# Designing a minibinder against a Pyrobaculum Panacea domain

A protein surface that mixes aromatic rings, charged side chains and exposed backbone poses a problem of balance. A binder must cover the nonpolar parts while giving a partner to each polar group that it takes out of water. Such a site was presented by the antitoxin SocA-like Panacea domain-containing protein from Pyrobaculum, and the starting point was a helical minibinder of 65 residues.

Target sequence: MSYRVEDVVYYVVKRLGEVNGIKKLMKLVFLLQYEARPRLGRRIVVKYLYEGQPVARSEFYIWSFGPMSNEVYDAVEALENEGLLETSLGDYIKIITKGEKAFELPPPVARRVDEVAERYGRCRGWELEKVVNKMLKLDVEKKNEYMGFPVDKYLELEGLKLEMRELAHGRVETKPRRPPSGQY

Starting binder sequence: MEKMSAKEALEALKALRPNAKSMTKSELRAFEEIVMYLEGEFPDDEKVDALLDIIEYEIHKLLKR

Co-folded model of the target and the binder:
């Protein structure tokens, strides 16, 4: 099933009911597509794909507030223009869904969104910033050095292992997929 | 050199914000650098963070067009 970044952004906001901050939304979409996972005694970064393309249909680059995607900003604007999202300004930005978007995310993609929403949806933006910075080993000096670089290129240049992982589409595995993490 | 306080920098940013629609792309990028600088100066101020969040989104929309 074909979907776009707008479908992902809409579903994230709808699943949470409300998102307080576009930067928070940005980090949630980033965490949908990237995850730190243990592998052979080290941590790696997994990039999730669906049908060979990034699951969030977004390209991320290093920015002052962490990973940033033009596609996510463009999606928020497009959804607002269509009357499907509303952003309101008070002491902070509040993002809610308005109206109904007729679409369905593929079940594996929807499950990934649900997992991210359950794990991170109640986090404040600054808490998510810490999660993402730890995942990418990103400090102030690296932000300045790598400003504007694609995240995948940053990971390559810093020697951080990036592994692509295709989301399952219902195939039943007869063997464990995970390597042994402990011999005993 | 006189240092601008956090409050003074925020008020200057707020004053410049209505002029953003008339800025050139070069001026918008310079304006964005000011926003990025202020993020570095006030990492724990939620109200500043919220204001900078919406301004960065506004700048993105203007640079796109």
């Amino acid at each position: 099933m074909s979907y776009r970044v707008e479908d992902v952004v809409y579903y994230v906001v709808k699943r949470l009911g409300e998102v307080n901050g576009i930067k928070k939304l940005m980090k949630l979409v980033f965490l949908l597509q990237y995850e730190a996972r243990p592998r052979l005694g080290r941590r790696i970064v997994v990039k999730y794909l669906y049908e060979g393309q990034p699951v969030a249909r977004s390209e991320f680059y290093i920015w002052s507030f962490g990973p940033m995607s033009n596609e996510v900003y463009d999606a928020v604007e497009a959804l607002e223009n269509e009357g499907l999202l509303e952003t309101s300004l008070g002491d902070y930005i509040k993002i809610i869904t308005k109206g109904e978007k007729a679409f369905e995310l593929p079940p594996p993609v929807a499950r990934r969104v649900d997992e991210v929403a359950e794990r991170y949806g109640r986090c404040r933006g600054w808490e998510l910033e810490k999660v993402v910075n730890k995942m990418l080993k990103l400090d102030v000096e690296k932000k300045n050095e790598y400003m504007g670089f694609p995240v995948d290129k940053y990971l390559e240049l810093e020697g951080l292992k990036l592994e692509m992982r295709e989301l399952a589409h219902g195939r039943v595995e007869t063997k464990p997929r995970r390597p042994p993490s402990g011999q005993y | 050199m006189e240092k601008m306080s956090a409050k003074e920098a925020l008020e200057a940013l707020k004053a410049l914000r209505p002029n953003a629609k008339s800025m050139t792309k070069s001026e918008l990028r310079a304006f964005e650098e000011i926003v990025m600088y202020l993020e570095g100066e006030f990492p724990d101020d939620e109200k500043v963070d919220a204001l900078l969040d919406i301004i960065e989104y506004e700048i993105h929309k203007l640079l796109k067009r």

All structures and outcomes below are computed predictions, plausible but untested by experiment.

In the starting model, the binder's third helix ran from target R124 and Y92, past I22 and K23, to the target helix bearing Y73, D74 and E77. Its second helix lay against the target loop containing W63 and S64. Each candidate was made from the running best, initially the starting design, and compared with it.

## Along the third helix

With D53W/E56F/R65K, the predicted association of the binder with the target deteriorated sharply. Binder D53 had hydrogen-bonded to the backbone of target I22 and K23, E56 had hydrogen-bonded to target W63, and R65 had no stable contact. The candidate could not be placed reliably on the target. A bulky tryptophan cannot accept hydrogen bonds as aspartate does, which offered one explanation, although the three changes could not be separated.

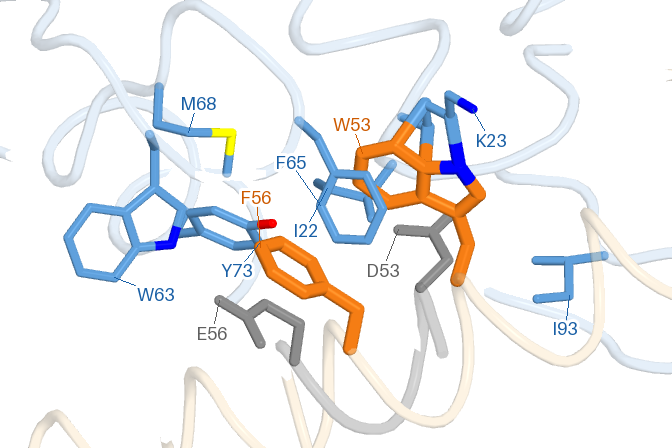
D53W and E56F near target I22, K23, W63 and F65, with old side chains gray, new ones orange and target residues blue, as in all the close-ups. In every panel, a dashed line is a polar contact in that particular model; the text follows the consensus of the predictions, so the two can differ.

When K61Y was made, binding was likely to be poorer. Binder K61 had rested against target E77, and with tyrosine there the model found no convincing arrangement of the complex. The acidic surroundings probably suited a flexible, positive side chain better than a neutral ring.

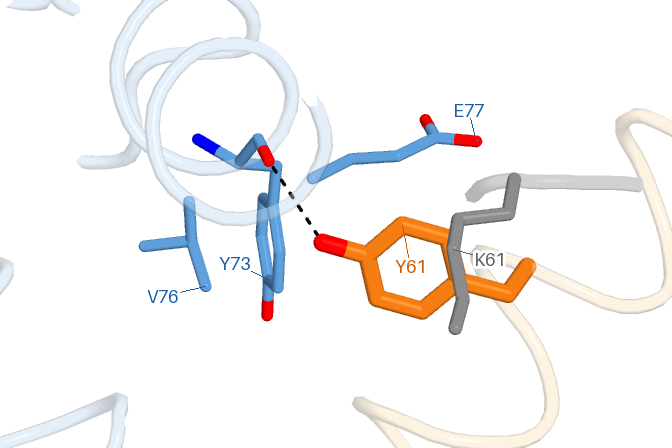
K61Y beside target Y73, V76 and E77.

In comparison to the running best, the binder carrying E56F alone showed a gain in predicted affinity. The phenylalanine gave up the glutamate's hydrogen bond to target W63 but kept contact with target F65, while binder E39 gained a contact with target S64. An aromatic neighbor probably suited F65 better than a carboxylate, which is costly to remove from water. E56F was carried forward, and its success pointed to D53W or R65K as the trouble in the first candidate.

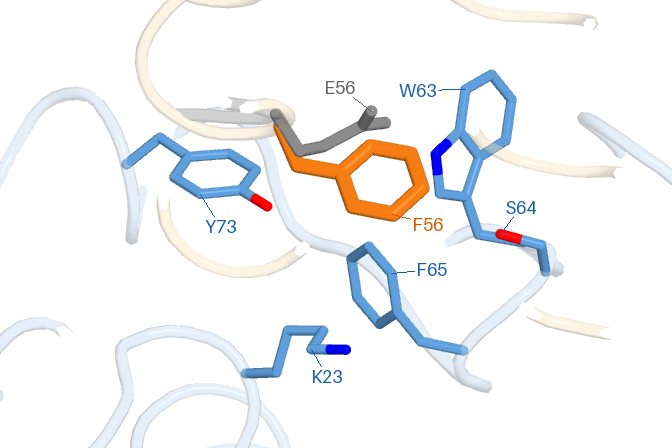
E56F among target W63, S64, F65 and Y73.

Probably, D53Q/I54M left the binder holding the target far less tightly. Binder D53 had engaged the backbone of target I22 and K23, and I54 had nestled against target L89 and I93; no dependable binding mode remained. Glutamine is longer than aspartate and uncharged, while methionine is more flexible than the branched isoleucine. Either could have spoiled the fit.

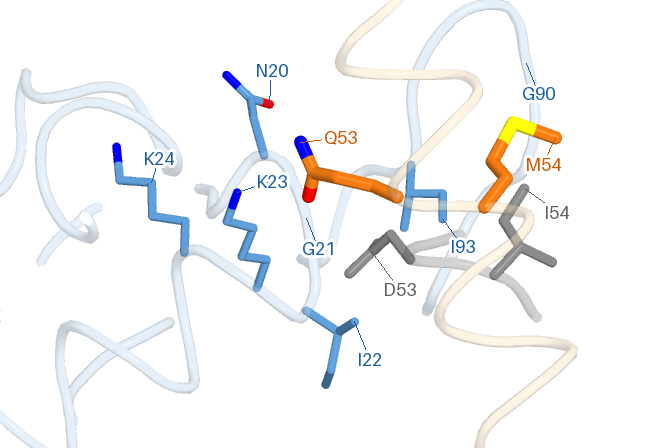
D53Q and I54M near target G21, I22, K23 and I93.

For E39N/Y57R, the computed consequence was much worse binding. Binder E39, on the second helix, had formed a salt bridge with target K23. Binder Y57 had lain against target I22, Y73 and V76 and hydrogen-bonded to the backbone of E77. The candidate's placement was uncertain, perhaps because it lost both a charge pair and a ring suited to a largely nonpolar patch.

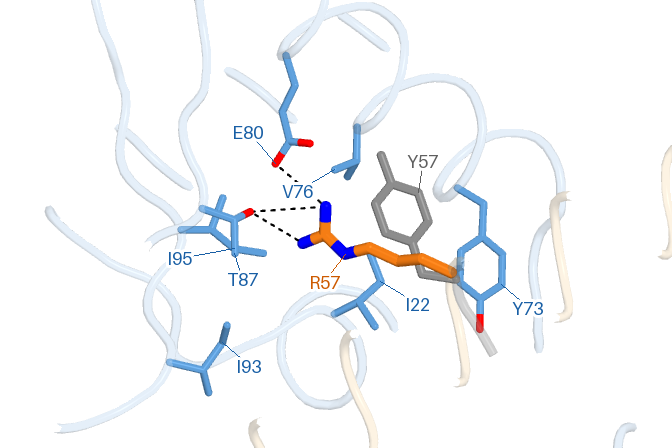
Y57R near target I22, Y73, V76 and E80.

With A50L/F56N, the binder likely ranked below the running best. Leucine at binder position 50 touched target Y92, as alanine had, but N56 only grazed target F65 and Y73. Binder D44 gained a salt bridge with target K130, while D49 came close to the like charge of target E129 and E39 lost contact with target S64. The decline fitted the idea that position 56 benefited from a ring, though A50L may have contributed.

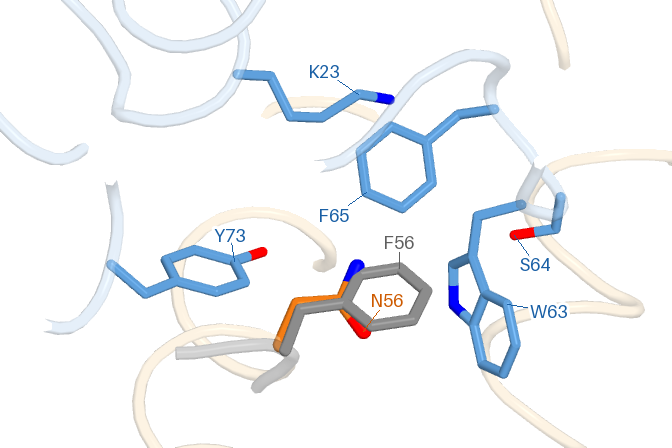
F56N near target W63, F65 and Y73.

## Around target K23 and Y92

With E46T/L52R/D53S, the modelled association deteriorated greatly, and the binder had no well-defined position. Binder E46 had paired with target R124, L52 had brushed target K23, and D53 had bonded to the backbone of target I22 and K23. Together the changes removed two negative charges and added a positive one near basic target residues, a plausible source of the loss.

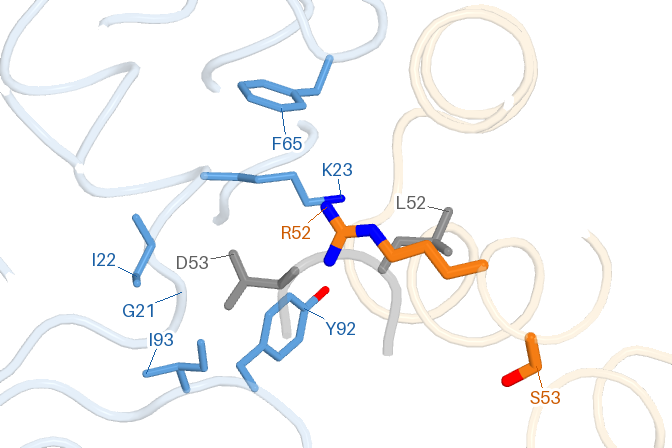
D53S and L52R, laid onto the earlier design's pose, near target I22, K23 and F65.

Once A50K was made, binding was expected to be far poorer. Like the alanine before it, binder K50 touched target Y92, and it added a salt bridge with target D91. Binder E39 also gained a hydrogen bond to target S64. These apparently favorable contacts did not explain the result, a reminder that a new salt bridge need not mean a better complex.

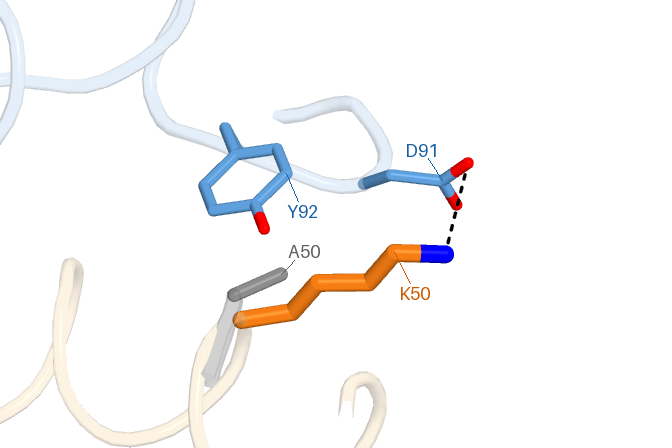
A50K beside target D91 and Y92.

Relative to the running best, the binder carrying R17Y/D53E showed a large loss of predicted affinity. Binder R17, on the first helix, had only skimmed target L89, and Y17 made no lasting contact. E53 kept the backbone hydrogen bonds to target I22 and K23 and added one to I93. Elsewhere, however, binder E32 lost contact with target W63 and Y57 lost its bond to the backbone of target E77. The longer acid may have shifted the binder, although R17Y could not be excluded as a cause.

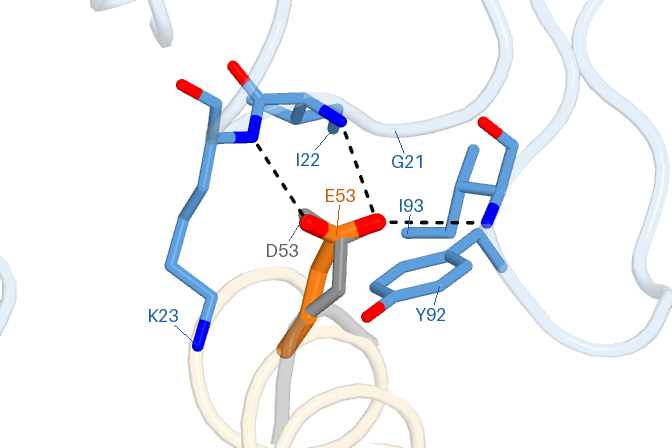
D53E near target G21, I22, K23 and I93.

## The W63 loop and the Y73 helix

M36E probably left the binder attached much less tightly. Binder M36, on the second helix, had fitted against target W63, S64 and M147, and the glutamate version yielded no trustworthy complex. Since this was the only change, the inference was fairly direct: a charged group was ill suited to a patch formed largely by tryptophan and methionine.

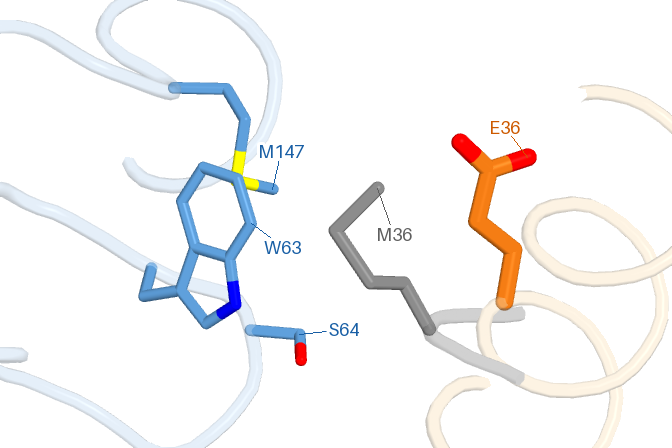
M36E, laid onto the earlier design's pose, beside target W63, S64 and M147.

Next came D53Y/Y57T/K64W, for which predicted binding worsened severely. The changes removed the aspartate that bonded to the backbone of target I22 and K23, the ring that covered target I22 and Y73, and the lysine that paired with target D74. The model could not settle on a placement, and the loss could not be assigned to any single position.

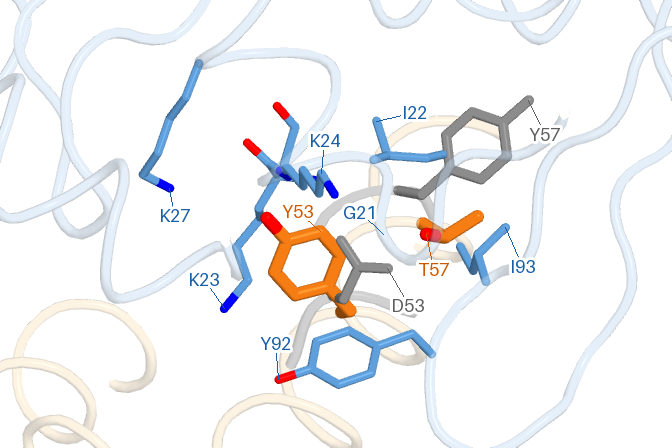
D53Y and Y57T, laid onto the earlier design's pose, with target G21, I22, K23 and I93.

## Polar contacts across the interface

With A12V/D49S, the binder likely ranked alongside the running best. Binder position 12, on the first helix, had no persistent target contact with either side chain. S49 kept the backbone hydrogen bond to target K23 and replaced the aspartate's salt bridge with a further hydrogen bond, while binder I54 lost contact with target L89. The charge at position 49 thus seemed dispensable. Neither change was kept from this candidate.

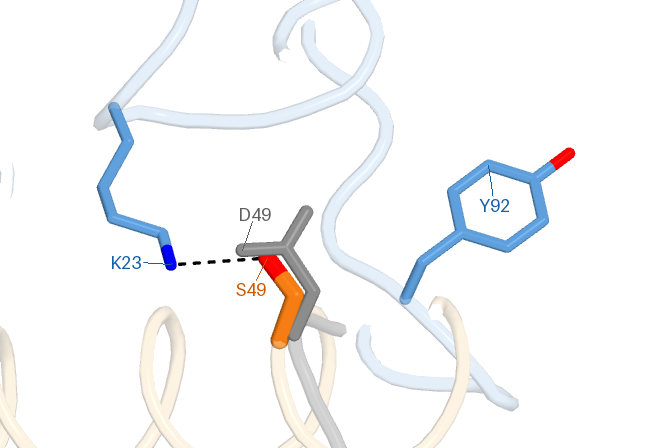
D49S near target K23 and Y92.

With G40N/D49S, the predicted association improved. Binder S49 again hydrogen-bonded to target K23. On the second helix, N40 lightly touched target S64, K143 and N144, where glycine had made no regular contact. Because the previous candidate with D49S had merely held level, G40N was the likelier contributor, but it was never tested alone and its contacts were faint. Both changes were carried forward.

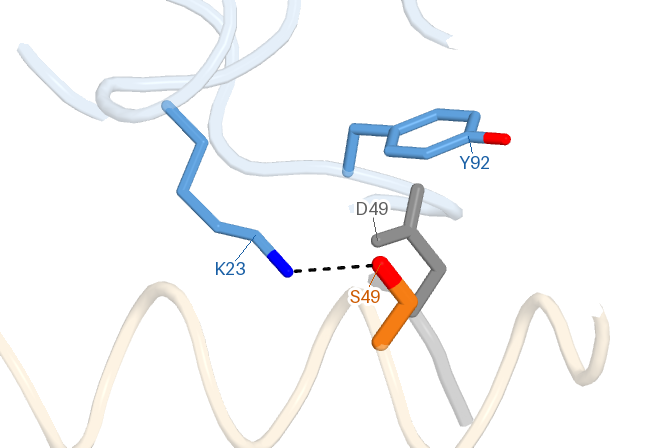
D49S beside target K23 and Y92.

When E39V/E46L/K61L was introduced, binding was likely to be much poorer. Binder E39 had paired with target K23 and touched S64 and F65, E46 had by now only a glancing contact with target D91, and K61 had lain against target E77. No credible complex emerged. Replacing charged residues with nonpolar ones may have left the target's charges poorly compensated.

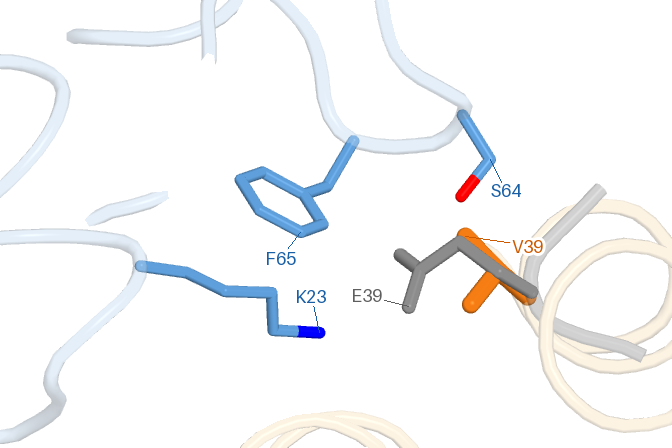
E39V, laid onto the earlier design's pose, near target K23, S64 and F65.

Against the running best, the binder carrying E39K/A50V showed a steep loss of computed affinity, and its position on the target was unresolved. Binder A50 had touched target Y92, and valine is bulkier and less comfortable in a helix. K39 put a positive charge where glutamate had paired with target K23. Every candidate lacking E39 had fared badly, which suggested that this salt bridge mattered, though each carried other changes.

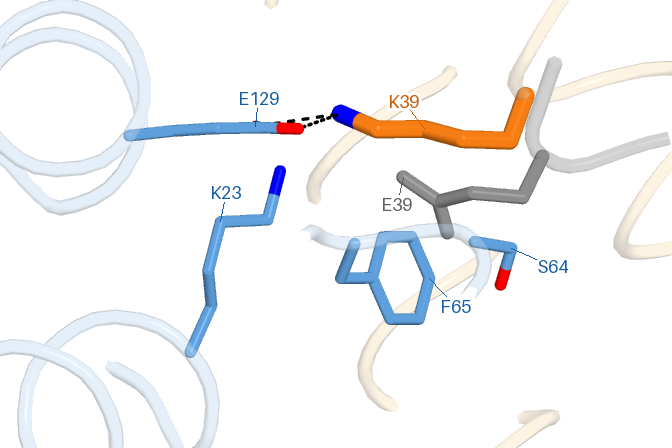
E39K near target K23, S64, F65 and E129.

Probably, K7E/A50N/H60Y left the binder gripping the target more tightly. Binder position 7 stayed out of regular contact, and N50 touched target Y92 as alanine had. Y60 lost the histidine's hydrogen bond to target N70 but kept the one to D74, and lay against N70, Y73 and D74. Binder E46 regained its salt bridge with target R124, although E39 approached the like charge of target E129 and Y57 lost some contact with target E77. The larger ring at position 60 was a plausible source of the gain, but no change was isolated. All three were kept.

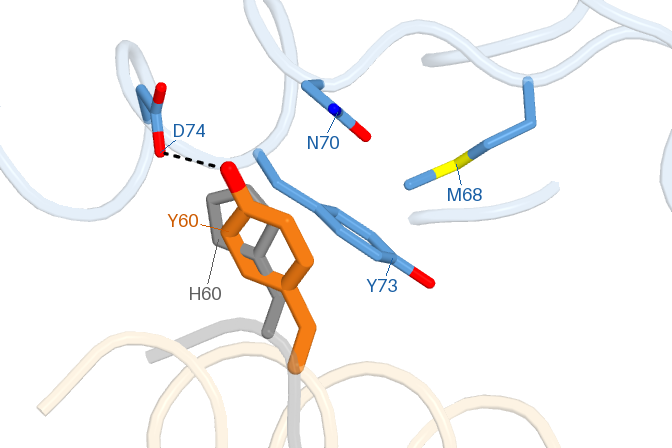
H60Y among target M68, N70, Y73 and D74.

## What the target wants from a binder

The best design combined K7E/G40N/D49S/A50N/E56F/H60Y. It was predicted to bind far better than the starting design, and its interface was modelled with confidence.

Final binder sequence: MEKMSAEEALEALKALRPNAKSMTKSELRAFEEIVMYLENEFPDDEKVSNLLDIIFYEIYKLLKR

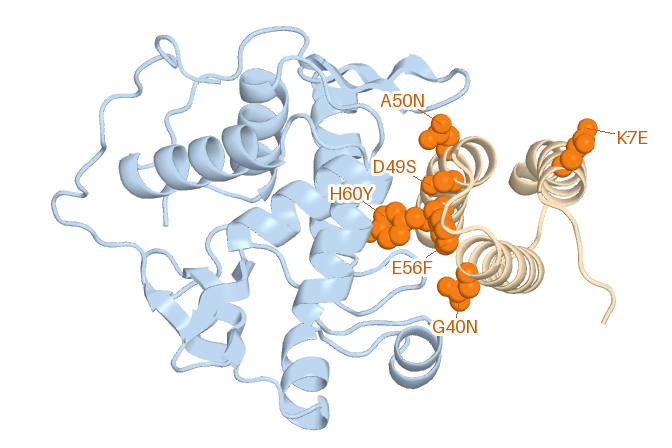
The whole final complex, with the target pale blue, the binder pale orange and side chains that differ from the start as orange spheres.

The predictions favored nonpolar cover for the target's aromatic loop, with binder M36 against target W63 and M147 and binder F56 against target F65. Both positions had support from single changes. Binder Y57 and Y60 supplied further rings around target Y73, with hydrogen bonds to E77, E80 and D74, while binder I54 met target I93.

The favored polar groups were a short acid at binder position 53 for the backbone of target I22 and K23, glutamates at 39 and 46 for target K23 and R124, and lysines at 61 and 64 facing target E77 and D74. Every candidate that replaced D53 ranked far worse, though none changed it alone. Small, neutral polar residues were accommodated at binder positions 40, 49 and 50, and N40 touched target V140 in the final model.

The clearest things to avoid, according to the predictions, were glutamate at binder position 36, lysine at 50 and tyrosine at 61. Combinations that removed E39, D53 or Y57 were also strongly disfavored.